The target is Group-specific protein from Bacillaceae.

Target sequence: MGRMKRILVWGIVVGLLLVSYYPLKLRGALAQEENPMRHLLAIMKVDFTTSQYEKVSKDEFGNIYISNSSHRPLKDYMRQHGWKFTEQYGSGLEFEKDGNKTVVVLRHYSGFYNLWHVPFEVLE

Starting nanobody, with residues numbered sequentially along the chain: EVQLQASGGGLVQAGGSLRLSCAASRSYFSRYTNGWYRQAPGKQRELVASITSDGSTNYPDSVKGRFAISRDNAENTVYLQMNSLKPEDTAVYYCNTQFPGGLEFWGQGTQVTVSS

Every structure and outcome here is a computed prediction, and none rests on binding measurements.

What happens with the replacement G101->S in the binder's CDR3? It is predicted to weaken binding greatly. The glycine only grazes the target's V105 and R107, and the serine mutant has no reliable pose. A small polar side chain may be a poor match for the surface around that valine.

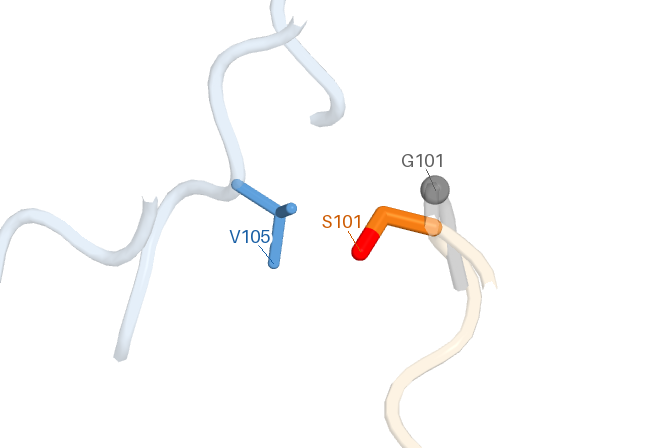
G101->S near target V105, overlaid on the parent's pose, with the old side chain gray, the new one orange and target residues blue. Throughout, dashed lines are the polar contacts of just the one model drawn; the discussion ignores those that don't recur across predictions.

How does R26->Y in the binder's CDR1 fare? This mutant is expected to be a much weaker binder. The arginine forms salt bridges with target E87 and E94 and lies against target K101, despite their like charges. With tyrosine, the binder cannot be placed with confidence, plausibly because a neutral ring cannot pair with the glutamates as arginine does.

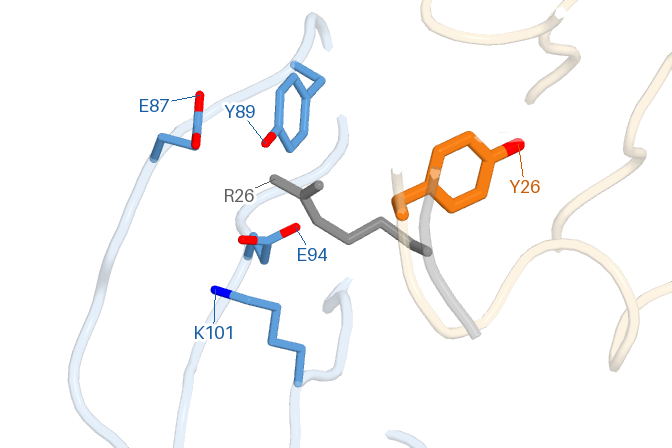
R26->Y overlaid on the parent's pose, with target E87, Y89, E94 and K101.

What does R31->Y, also in CDR1, do? It is predicted to destabilize the complex severely. Binder R31 makes a salt bridge with E121 on a target helix, whereas the tyrosine mutant yields no dependable model. Losing that charge pair is a likely cause.

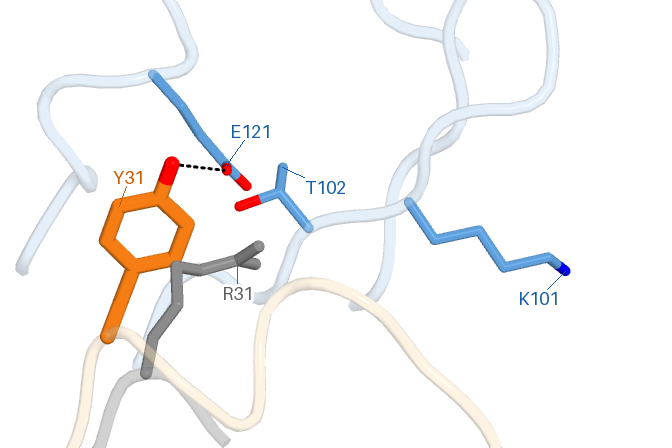
R31->Y with target K101, T102 and E121.

And if the binder's replacement is R31->K? Binding is predicted to weaken, though less than with tyrosine. Lysine keeps the positive charge that faced target E121, yet the pose is again uncertain. Charge alone seems insufficient, and arginine's reach and broad hydrogen-bonding tip may matter too.

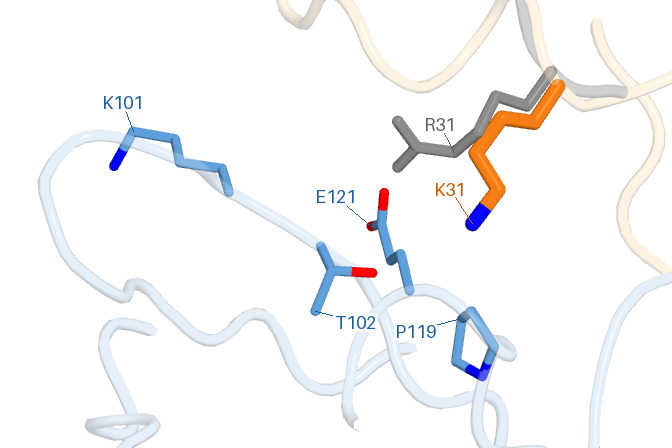
R31->K overlaid on the parent's pose, with target K101, T102, P119 and E121.

What follows from Y32->D in the binder's CDR1? A much weaker binder is expected. The tyrosine rests against F61 in a target loop, and no trustworthy pose emerges with aspartate. A short, charged side chain is probably a poor substitute for a ring beside phenylalanine.

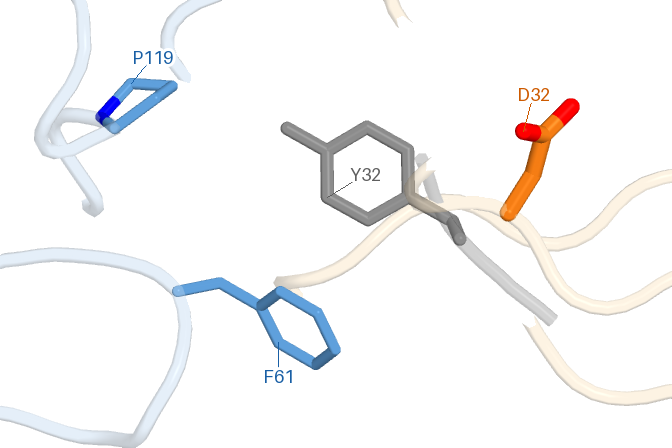
Y32->D with target F61 and P119.

How does the complex respond to P100->E in the binder's CDR3? The replacement is predicted to destabilize it greatly. Proline packs against target F61 and H117, while the mutant's placement is unresolved. Glutamate may be unwelcome beside these rings, and it also removes proline's restraint on the loop.

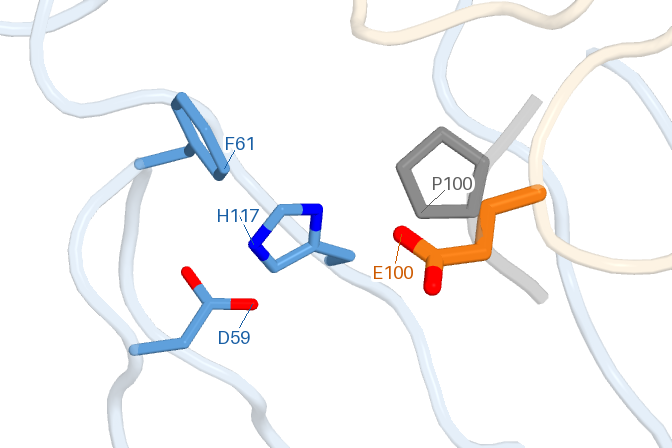
P100->E with target D59, F61 and H117.

What is the effect of R26->I in the binder's CDR1? It is predicted to weaken binding. Isoleucine still touches target K101 but cannot form the salt bridges to E87 and E94. Binder S27 gains hydrogen bonds to target N100 and the K101 backbone, while binder Y28 loses its hydrogen bond to E94 and its packing on target K101 and V103. The new contacts apparently fall short of replacing the old.

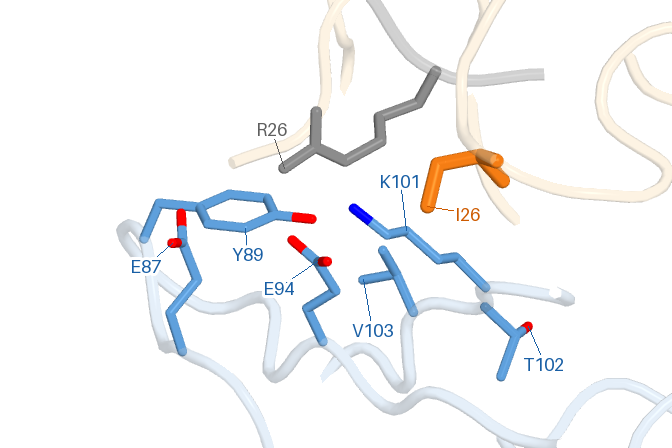
R26->I with target E87, Y89, E94, K101, T102 and V103.

What comes of G101->L in the binder's CDR3? This mutant is expected to be a stronger binder, and it becomes the parent sequence. Where glycine hardly reached the target, leucine packs against V105, R107, L115, W116 and H117, all on target strands. Binder P100 loses its contact with F61, but covering this largely nonpolar patch seems to outweigh that. Serine presumably lacked the size and hydrophobicity to do the same.

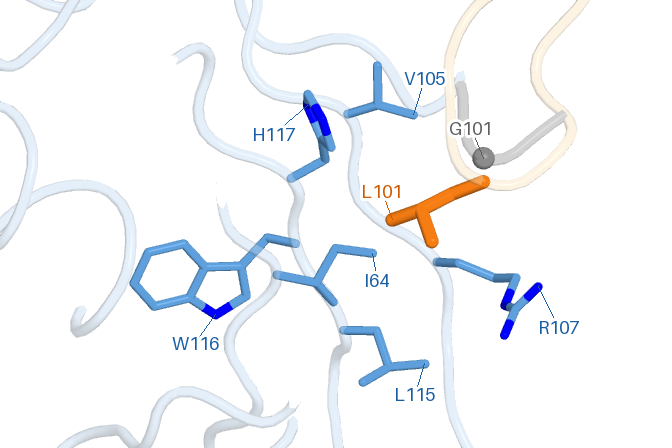
G101->L with target I64, V105, R107, L115, W116 and H117.

With that parent sequence, how does R26->H in CDR1 perform? Binding is predicted to weaken sharply. Histidine lies against target Y89 in place of arginine's salt bridges with E87 and E94, and binder Y28 loses its hydrogen bonds to Y89 and E94. Binder L101 picks up contacts with target I64 and the R107 backbone. Even so, a shorter, mostly neutral side chain appears unable to hold CDR1 at the glutamates.

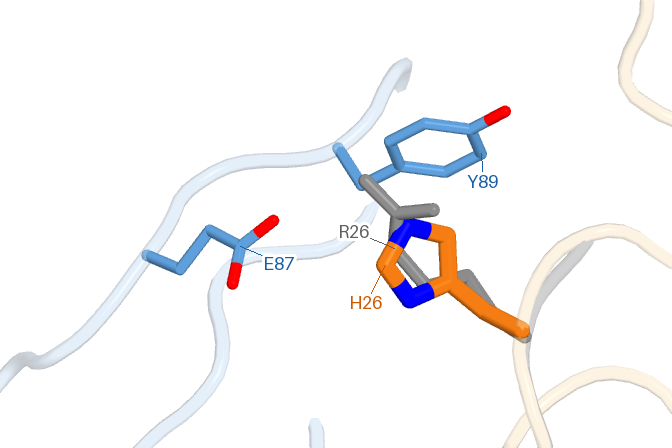
R26->H with target E87 and Y89, the parent binder overlaid on the new pose.

What about L101->V in the binder's CDR3? It is predicted to destabilize the complex severely. Leucine covers the target patch that includes V105, L115 and W116, but valine leaves the pose in doubt. Valine is shorter and branches close to the backbone, which suggests that this site needs reach and shape as well as nonpolar character.

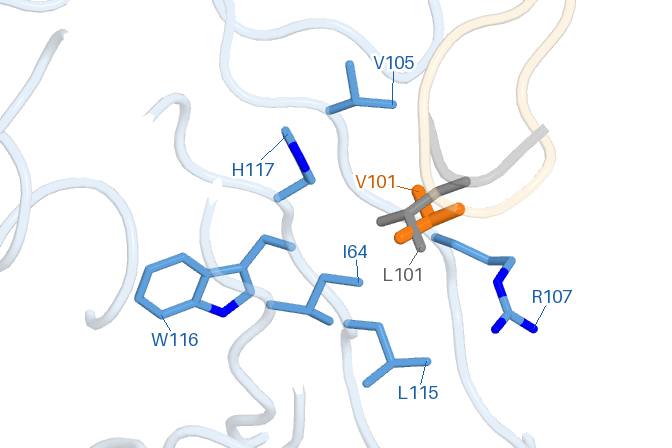
L101->V with target I64, V105, R107, L115, W116 and H117.

Where does Y32->I in the binder's CDR1 lead? The mutant is expected to be a far weaker binder. Tyrosine's packing on target F61 is lost, and isoleucine finds no consistent partner. Other contacts shift too: binder R26 gives up packing on E94 and gains it on Y89, while binder Y28 loses its hydrogen bond to Y89. Taken with the aspartate result, this suggests that F61 favors a large aromatic neighbor.

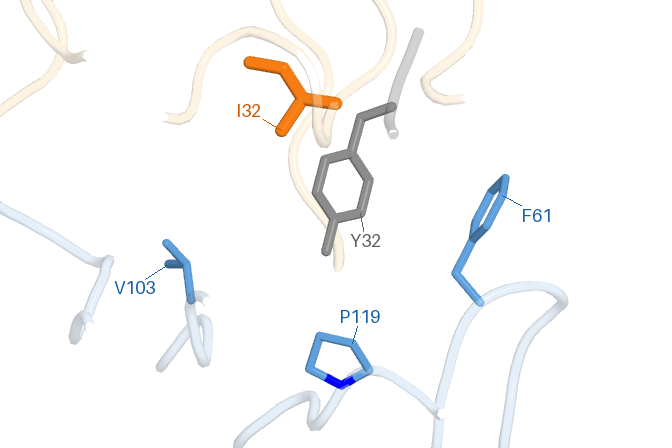
Y32->I with target F61, V103 and P119.

What does F99->A in the binder's CDR3 bring? It is predicted to weaken binding. Phenylalanine packs on target V103 and V105, whereas alanine makes no lasting contact. Binder E1 gains hydrogen bonds to target Y89 and S91, but binder R26 loses packing on E94 and Y28 its bond to Y89. Uncovering the valines probably costs more than is gained at the chain's tip.

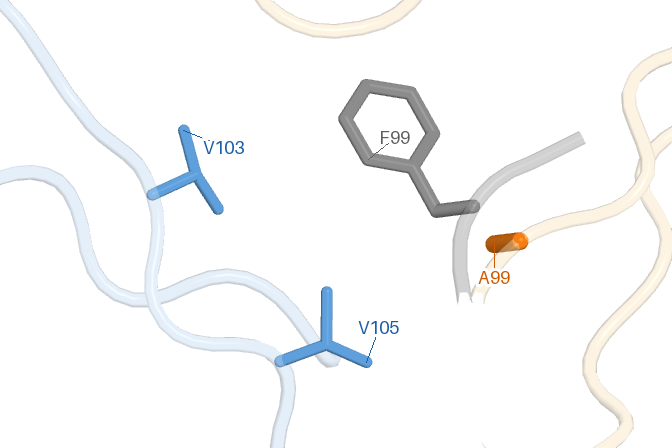
F99->A with target V103 and V105.

How does R26->T in the binder's CDR1 compare with the parent sequence? A much weaker binder is expected. Threonine keeps no regular contact with the target, so the salt bridges to E87 and E94 disappear. Binder Y28 loses contacts with target Y89 and T102, and binder Y32 leaves F61, although L101 gains contacts with target I64, L106 and the R107 backbone. Like the other replacements here, it points to a need for a long, positive side chain.

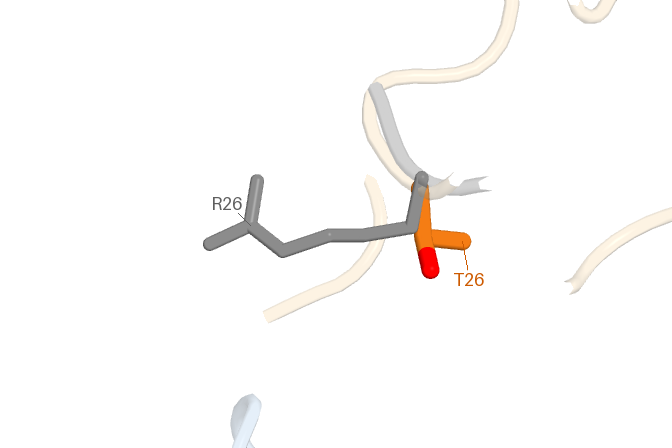
R26->T with the parent binder overlaid on the new pose and no target residue near enough to draw.

What results from F29->H in the binder's CDR1? It is predicted to stabilize the complex, and this mutant becomes the parent sequence. Phenylalanine only brushes target Y89, and histidine has no persistent target contact. Nearby, binder R26 gains a hydrogen bond to Y89 and packing on target K101, while binder Y28 loses its own bond to Y89. The benefit may come indirectly from how the loop settles, but the contacts do not clearly explain it.

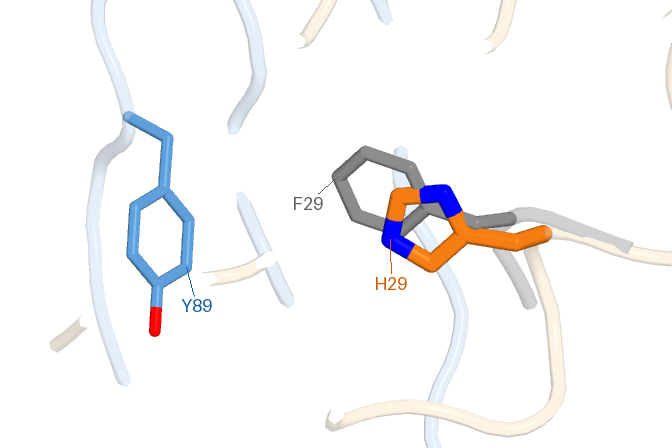
F29->H with target Y89.

What happens with Y28->F in the binder's CDR1? Binding is predicted to weaken greatly. Tyrosine hydrogen-bonds to target E94 and packs on E94, K101, T102 and V103, while phenylalanine retains only the V103 contact. Binder R26 also loses packing on target E94 and K101, and new contacts from binder V2 and F99 do not appear to compensate. Since the rings differ only by a hydroxyl, its bond to E94 likely anchors this part of the loop.

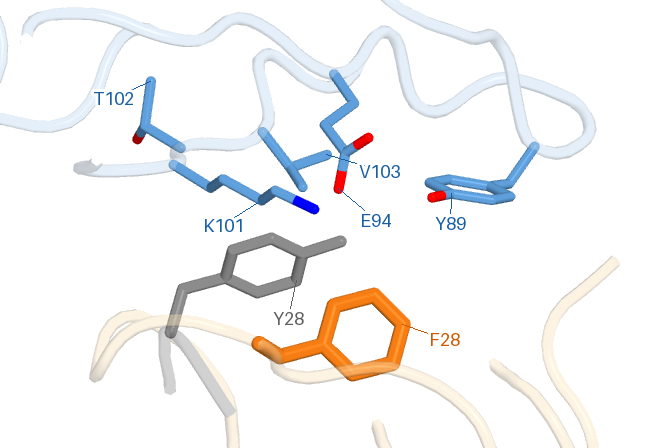
Y28->F with target Y89, E94, K101, T102 and V103.

How does F105->M in the binder's CDR3 turn out? Predicted binding is essentially unchanged, and the parent sequence is kept. Methionine packs on target Y89 as phenylalanine does, and binder F99 gains a contact with target V103. This position seems to accept a sizable nonpolar side chain with or without a ring.

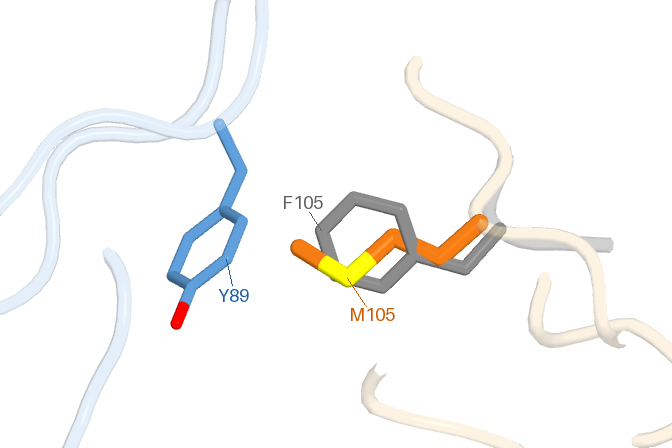
F105->M with target Y89.

The best design overall carries G101->L and F29->H. It has a confidently modelled interface and is expected to be a much stronger binder than the starting nanobody.

Final sequence: EVQLQASGGGLVQAGGSLRLSCAASRSYHSRYTNGWYRQAPGKQRELVASITSDGSTNYPDSVKGRFAISRDNAENTVYLQMNSLKPEDTAVYYCNTQFPLGLEFWGQGTQVTVSS

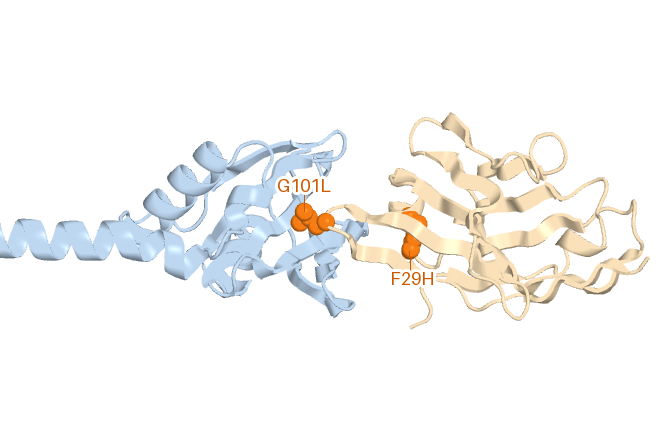
The final complex, with the target pale blue, the binder pale orange and the side chains changed by F29->H and G101->L as orange spheres.

For this target, the predictions favor a CDR1 that meets its acidic residues precisely: arginine at binder position 26 for E94 and nearby E87, tyrosine at 28 with its hydroxyl on E94, and arginine at 31 for E121. They also favor tyrosine at 32 against target F61, and histidine over phenylalanine at 29, although that residue has no stable contact of its own.

In CDR3, they favor nonpolar packing on the target's strands: phenylalanine at binder position 99 against target V105, proline at 100 against H117, and leucine at 101 across V105, R107, L115, W116 and H117. Binder L103 also touches target V105 but was not varied, and either phenylalanine or methionine at binder position 105 suits Y89. The predictions argue against replacing either arginine, even with lysine at 31, removing the hydroxyl at 28, putting acidic residues at 32 or 100, and shrinking the side chains at 32, 99 or 101.